Editing a nanobody against a Geobacter nucleotidyltransferase-related protein

The target is a nucleotidyltransferase-related protein from Geobacter, and the sequence shown may be only one domain of it. The binder is a nanobody, a single antibody domain that reaches its target mainly through three loops, CDR1, CDR2 and CDR3. Residues are numbered sequentially along each chain as shown.

Target sequence: MVCGKCEQGFPPVNLMDCDMEQLKTELAPIFAKYHDEIVAAYLFGSTASGLTSSLSDIDIAVLPRNTDKVSGATLKFHLYADLCRKLNRNDIDLMMMGLSGNLILNDEILRNGKLLYVTDHDARDDFELKVLHRCTDFKFQRRYAMGV

Starting nanobody: QVQLQESGGGLVQPGGSLRLSCAASGFTSGFAVAGWFRQAPGKEREFVAASLSIADFSNYADSVKGRFTISTDNAKNTVYLQMNSLNSGDTAVYYCAADSEIRGRMPSAEFYDYWGQGTQVTVSS

Predicted structure:
Amino acid sequence: MVCGKCEQGFPPVNLMDCDMEQLKTELAPIFAKYHDEIVAAYLFGSTASGLTSSLSDIDIAVLPRNTDKVSGATLKFHLYADLCRKLNRNDIDLMMMGLSGNLILNDEILRNGKLLYVTDHDARDDFELKVLHRCTDFKFQRRYAMGV
Amino acid sequence: QVQLQESGGGLVQPGGSLRLSCAASGFTSGFAVAGWFRQAPGKEREFVAASLSIADFSNYADSVKGRFTISTDNAKNTVYLQMNSLNSGDTAVYYCAADSEIRGRMPSAEFYDYWGQGTQVTVSS
Repeated sequence: MVCGKCEQGFPPVNLMDCDMEQLKTELAPIFAKYHDEIVAAYLFGSTASGLTSSLSDIDIAVLPRNTDKVSGATLKFHLYADLCRKLNRNDIDLMMMGLSGNLILNDEILRNGKLLYVTDHDARDDFELKVLHRCTDFKFQRRYAMGV
Repeated sequence: QVQLQESGGGLVQPGGSLRLSCAASGFTSGFAVAGWFRQAPGKEREFVAASLSIADFSNYADSVKGRFTISTDNAKNTVYLQMNSLNSGDTAVYYCAADSEIRGRMPSAEFYDYWGQGTQVTVSS
């Protein structure tokens, strides 16, 4: 899908919005193939910020429905292959999200990432609350150890 | 313990062809990704080609597109690099790399845990 804002004669809101809608459209069939296995997918990193388009690394994070390590690795492998084929790019990085992973990065993605696909808004909200709770505990423990 | 062994390097005239092989052993479930990198004297190691073991996707450095073809034989845990139309810029030590996991971007050398010892390819002037 071409960005409608660009085609309707309006000045683009920003270049990232046009690229984002095209990326969502291109990737939707891939995420739909795994609809029952994922909760949400995000774009993050410098491409999501819109600041370094000339270097255009694609960083994708996926929240799987099943966080079991074996199921996650199998999903990651198949999803990565499909993404690489669709985009025909060699600069794709794929991260599988989960509560046993990097909670600070999960929090950054949930707050600042761009949503590419979602299957279950309630499951996404539940994960976000759990990440927030654990990030709050981490920050409290760090402040306690520092004596503040 | 994973081991990768390259073979097939050698001396070739400009315009000639070589086929490199990389035999992998020790992967319990096979490799997920395998590729080739090269390093000329005094230069940084650079990406050449990589393939996913699902076999539907291969990726190439721009300098070798159309001349080199990566392929895999998953039953033998072996990856190949067919190099055609060789020129002096292709002179380098060629390294096989592989991993059983997807750790990052296919061209990034730092995301492959296992490497061969390298095989010399020399394109004569």

The site poses a mixed chemical problem. One side is a helix offering the target's F77, Y80, A81 and C84, with the charged K76 and R85 at its edges. Next to it lies a polar loop containing N88, R89 and N90. Beyond that, strands and loops present a cluster of acids: D57, D59, D91 and D93. One small surface therefore has to meet grease, amides and negative charge side by side.

The starting nanobody divided the work. From CDR2, L52, I54 and F57 lay against the helix while N59 hydrogen-bonded to the target's N90. From CDR3, I102 covered F77 and Y80, R105 paired with the acids, and P107 touched N90. Every structure and every effect on binding described here came from a prediction model and its scoring of the interface, not from an experiment.

1. F57->Y in CDR2. F57->Y against the target: predicted unfavorable. In the parent sequence, F57 rested on the target's C84, R85 and N88, at the far end of the helix. With tyrosine there, the model gave no pose dependable enough to read new contacts from. Tyrosine keeps the ring but adds a polar hydroxyl, which may suit this contact less well. The parent sequence kept F57.

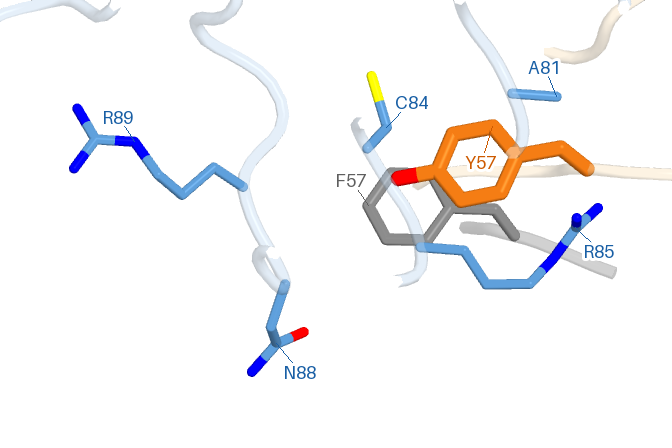
F57->Y in close-up near the target's C84, R85 and N88, with the old side chain gray, the new one orange and the target's residues blue. Here and below, any dashes link polar atoms that lie close in one sampled model; the text goes by what most predictions agree on, which may be fewer bonds.

2. L52->D in CDR2. The candidate was a much worse binder, by prediction. L52 had been seated against the target's Y80 and A81, in the greasy middle of the helix. The aspartate version had no trustworthy pose, so its own contacts cannot be described. The likely reason is that a negative charge is a poor replacement for an oily side chain on such a surface. L52 stayed.

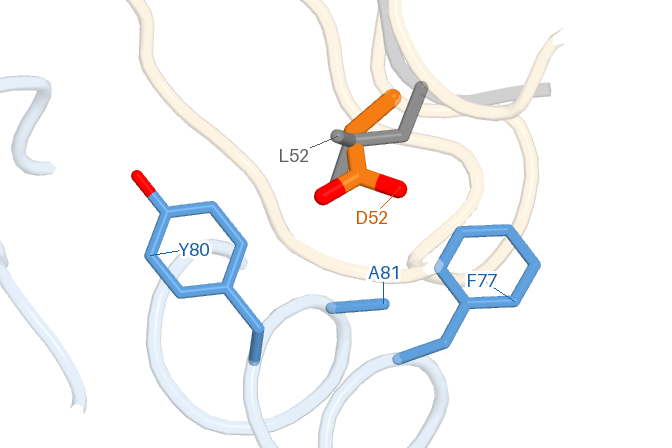
L52->D, laid onto the earlier design's pose, beside the target's F77, Y80 and A81.

3. P107->N in CDR3. Given this swap, the model expected binding that was improved. P107 had only been in contact with the target's N90. N107 still touched N90, reached D91 as well, and hydrogen-bonded to N90 through both its side chain and its backbone. Elsewhere, the binder's F47 came to rest on N90, and N59 gained hydrogen bonds to N88. A plausible reading is that a polar amide suits this amide-rich loop better than proline, which has no polar side chain to offer. N107 was carried forward into the parent sequence.

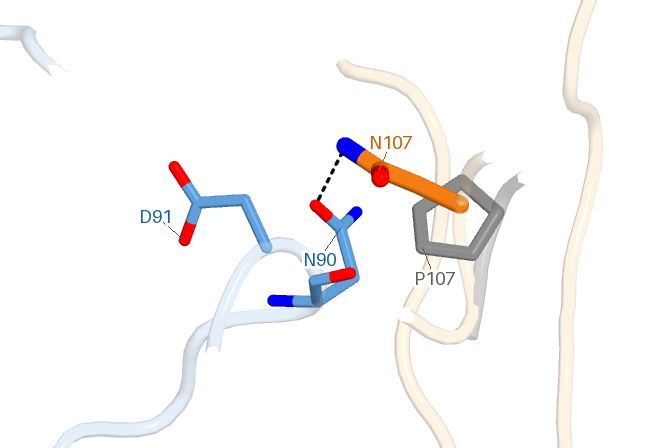
P107->N in close-up, with the target's N90 and D91.

4. S53->K in CDR2. As far as binding the target went, this swap was predicted to be neutral. S53 sat at the margin of the interface, making only marginal contact with the target's F77. The lysine had no lasting contact with the target at all. Since little was there to lose and nothing was gained, a flat result is unsurprising. The parent sequence kept S53.

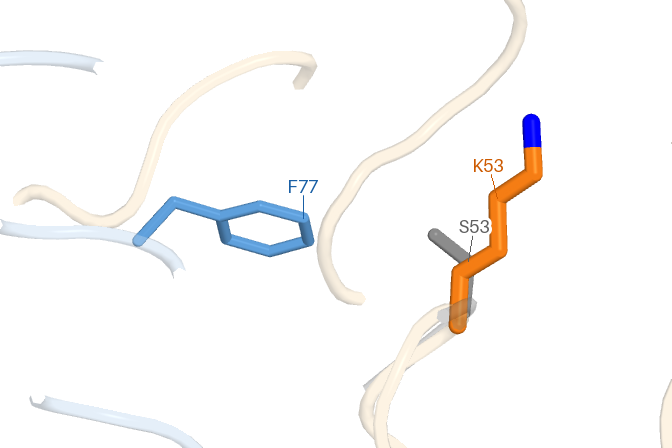
S53->K in close-up, with the target's F77.

5. N59->D in CDR2. In this candidate, recognition of the target was predicted to be far poorer than in the parent sequence. N59 had been busy: its side chain hydrogen-bonded to the target's N88 and N90, and it lay against N90. The aspartate candidate yielded no pose worth trusting. The two side chains are nearly the same size, so the change from a neutral amide to a negative charge is the probable cause. N59 was retained.

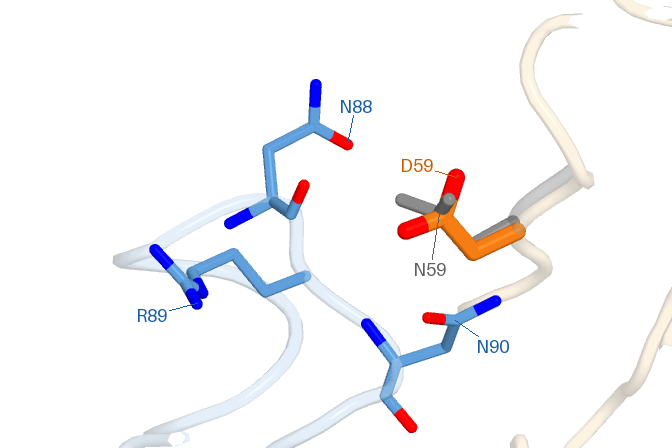
N59->D in close-up, with the target's N88, R89 and N90.

6. F57->I in CDR2. The flag on this swap was a possible affinity loss, and the model predicted a large one. This was the position tried earlier with tyrosine, where F57 covered the target's C84, R85 and N88. Isoleucine is also oily, yet the model could not place this candidate with confidence. What isoleucine lacks is the flat aromatic ring, which probably matters here. Taken with the tyrosine result, the prediction points to a side chain that is both aromatic and free of polar groups. F57 remained.

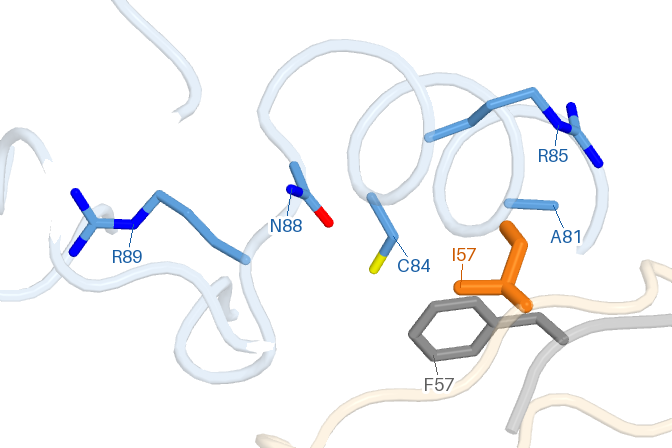
F57->I in close-up, with the target's A81, C84, R85, N88 and R89.

7. R105->N in CDR3. R105->N against the target: predicted strongly unfavorable. R105 was the binder's answer to the acidic cluster. It formed salt bridges with the target's D57 and D59, hydrogen-bonded to the backbone of D91, and lay against D57, D91 and D93. The asparagine candidate lost any reliable pose. Asparagine is polar but uncharged, so it cannot form salt bridges with these acids, and that is the likeliest explanation. R105 stayed in the parent sequence.

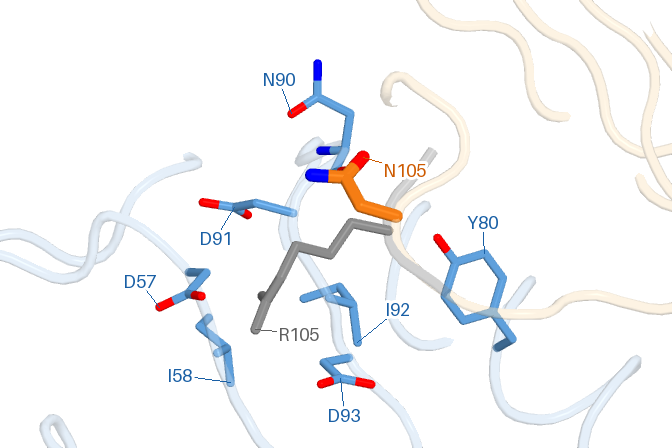
R105->N in close-up, with the target's D57, Y80, D91 and D93 among the residues drawn.

8. N107->Y in CDR3. By prediction, this candidate was a much worse binder. The residue being replaced was the asparagine adopted earlier, with its side-chain and backbone hydrogen bonds to the target's N90 and its contact with D91. With tyrosine, the model reached no firm arrangement. Tyrosine can hydrogen-bond too, but it is far bulkier, and its size may be what this spot could not accept. N107 was kept.

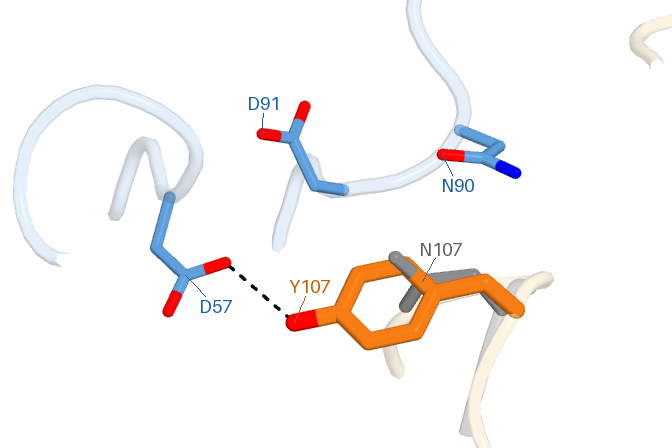
N107->Y in close-up, with the target's D57, N90 and D91.

9. R105->K in CDR3. Given this swap, the model expected binding that was essentially unaltered. Lysine kept the salt bridge with the target's D57 and the contacts with D91 and D93. It gave up the salt bridge with D59 and the hydrogen bond to the backbone of D91. Arginine and lysine share a positive charge, which asparagine lacks, so the charge itself appears to be the feature that counts most. With no predicted gain, the parent sequence kept R105.

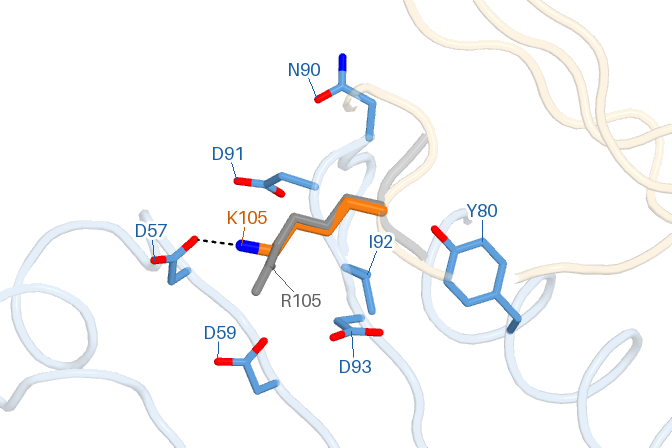
R105->K in close-up, with the target's D57, D59, D91 and D93 among the residues drawn.

10. D56->G in CDR2. As far as binding the target went, this swap was predicted to be beneficial. D56 had no lasting contact with the target, and neither did the glycine that replaced it. The swap removed a negative charge and a whole side chain, but the contacts do not show why that should help, so the gain is best left unexplained. G56 joined N107 in the parent sequence.

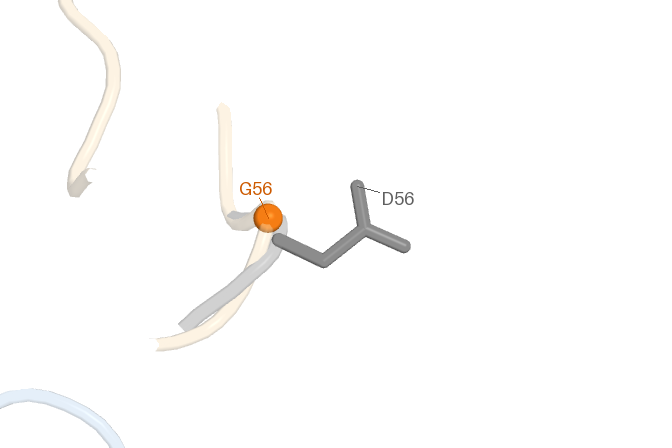
D56->G in close-up, where no target residue lies close enough to be drawn.

11. R105->S in CDR3. In this candidate, recognition of the target was predicted to be far poorer than in the parent sequence. R105 now held a salt bridge with the target's D59, hydrogen-bonded to the backbone of D91, and touched D57, D91 and D93. No credible pose emerged with serine. Like asparagine, serine is polar but carries no charge to set against the acids, and it is much shorter than arginine. R105 was retained.

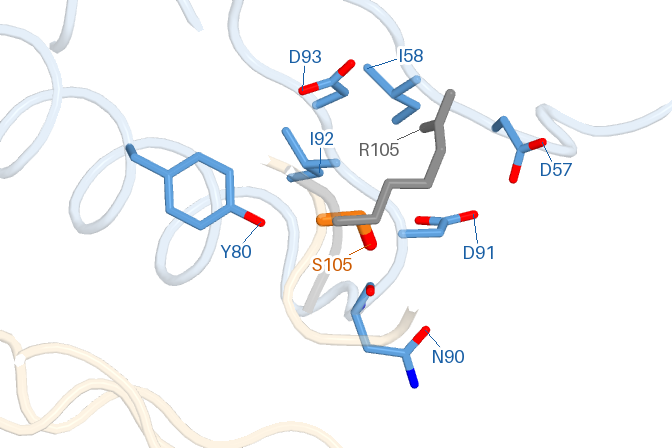
R105->S, laid onto the earlier design's pose, with the target's D57, D91 and D93 among the residues drawn.

12. I54->R in CDR2. The flag on this swap was a possible affinity gain. I54 had rested on the target's F77, and R54 kept only a trace of that contact. The gains appeared elsewhere: I102 now also touched the target's K76, and R105 added a salt bridge with D93. These changes may account for the prediction, though the contacts do not show how a swap at position 54 would produce them. R54 was carried forward alongside N107 and G56.

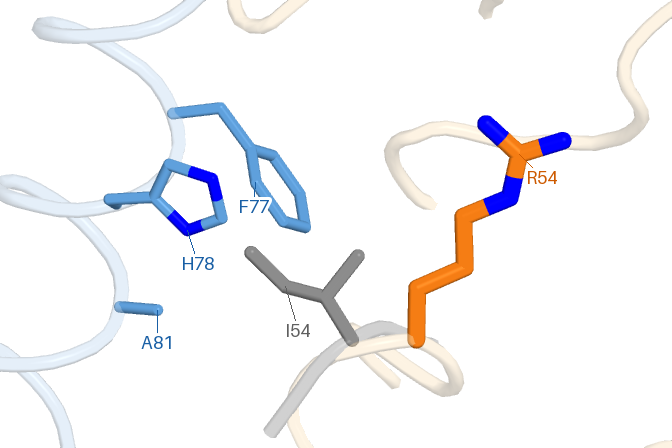
I54->R in close-up, with the target's F77, H78 and A81.

13. I102->T in CDR3. I102->T against the target: predicted strongly unfavorable. I102 had covered the target's K76, F77 and Y80 while its backbone hydrogen-bonded to K76. Threonine kept the backbone bond and the contact with Y80, but lost its hold on K76 and F77. A55 of the binder also lost F77, while M106 gained a contact with Y80. Threonine is smaller and more polar than isoleucine, so lost greasy contact is the natural inference. I102 stayed.

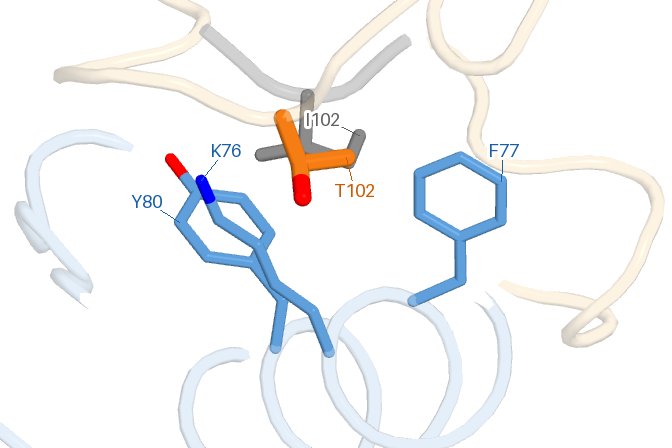
I102->T in close-up, with the target's K76, F77 and Y80.

14. A55->D in CDR2. This candidate showed no real change in binding, by prediction. A55 had touched the target's F77, and its backbone hydrogen-bonded to R85. D55 still met F77, reached A81, and formed a salt bridge with R85, though the backbone bond was gone. It also brought its negative charge close to the target's D82. Elsewhere, L52 gained F77 and R105 lost its salt bridge with D93. Attraction to R85 may have been offset by these costs. The parent sequence kept A55.

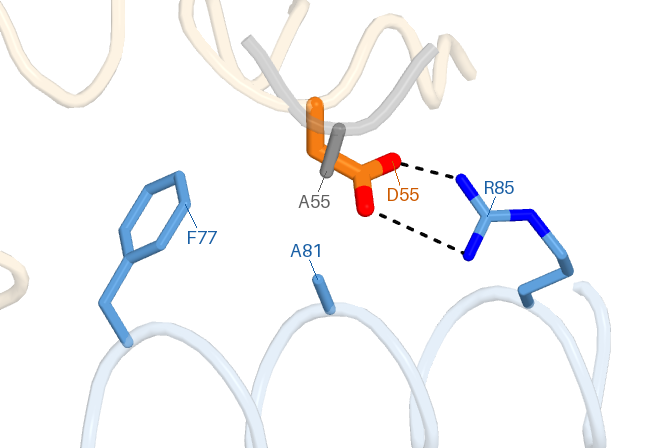
A55->D in close-up, with the target's F77, A81 and R85.

15. A55->E in CDR2. Given this swap, the model expected binding that was about the same. Glutamate kept the backbone hydrogen bond to the target's R85 and added a salt bridge with it, a hydrogen bond to H78 and contact with A81. As with aspartate, the charge lay close to D82, and R105 again lost D93. The same trade-off could explain both results. A55 was retained.

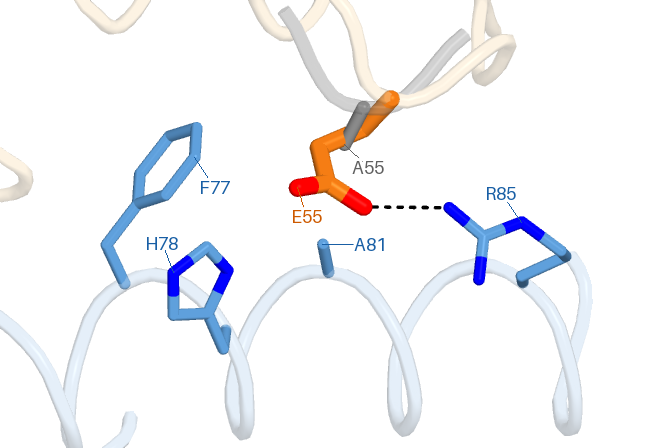
A55->E in close-up, with the target's F77, H78, A81 and R85.

The best design overall was therefore the parent sequence carrying P107->N, D56->G and I54->R. It was predicted to bind far better than the starting nanobody, in a pose the model held with confidence.

Final nanobody: QVQLQESGGGLVQPGGSLRLSCAASGFTSGFAVAGWFRQAPGKEREFVAASLSRAGFSNYADSVKGRFTISTDNAKNTVYLQMNSLNSGDTAVYYCAADSEIRGRMNSAEFYDYWGQGTQVTVSS

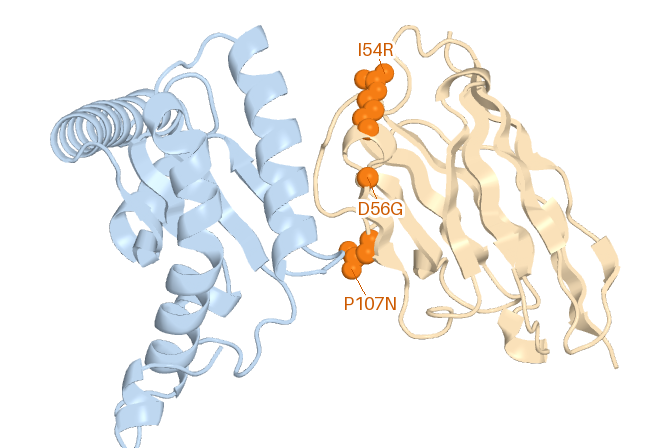
The whole final complex, with the target pale blue, the binder pale orange, and the side chains that differ from the start shown as orange spheres.

What does this target want from a binder? Along the helix, the predictions favor oily side chains at two positions: L52 over Y80 and A81, and I102 over K76, F77 and Y80. Aspartate at 52 and threonine at 102 were both predicted to be costly. At the helix's far end, position 57 favors phenylalanine in particular, since neither tyrosine nor isoleucine matched it.

Facing N88 and N90, the predictions favor neutral amides, N59 and N107. A negative charge at 59 and a bulky ring at 107 are best avoided. Facing the acids, position 105 needs a positive charge: arginine and lysine scored alike, while asparagine and serine failed badly.

The edges are more forgiving. Position 53 accepted lysine, and position 55 accepted either acid, without predicted benefit. Arginine at 54 and glycine at 56 were each favored, but neither gain is explained by direct contact, so they are weaker guides for a new design than the residues that touch the target.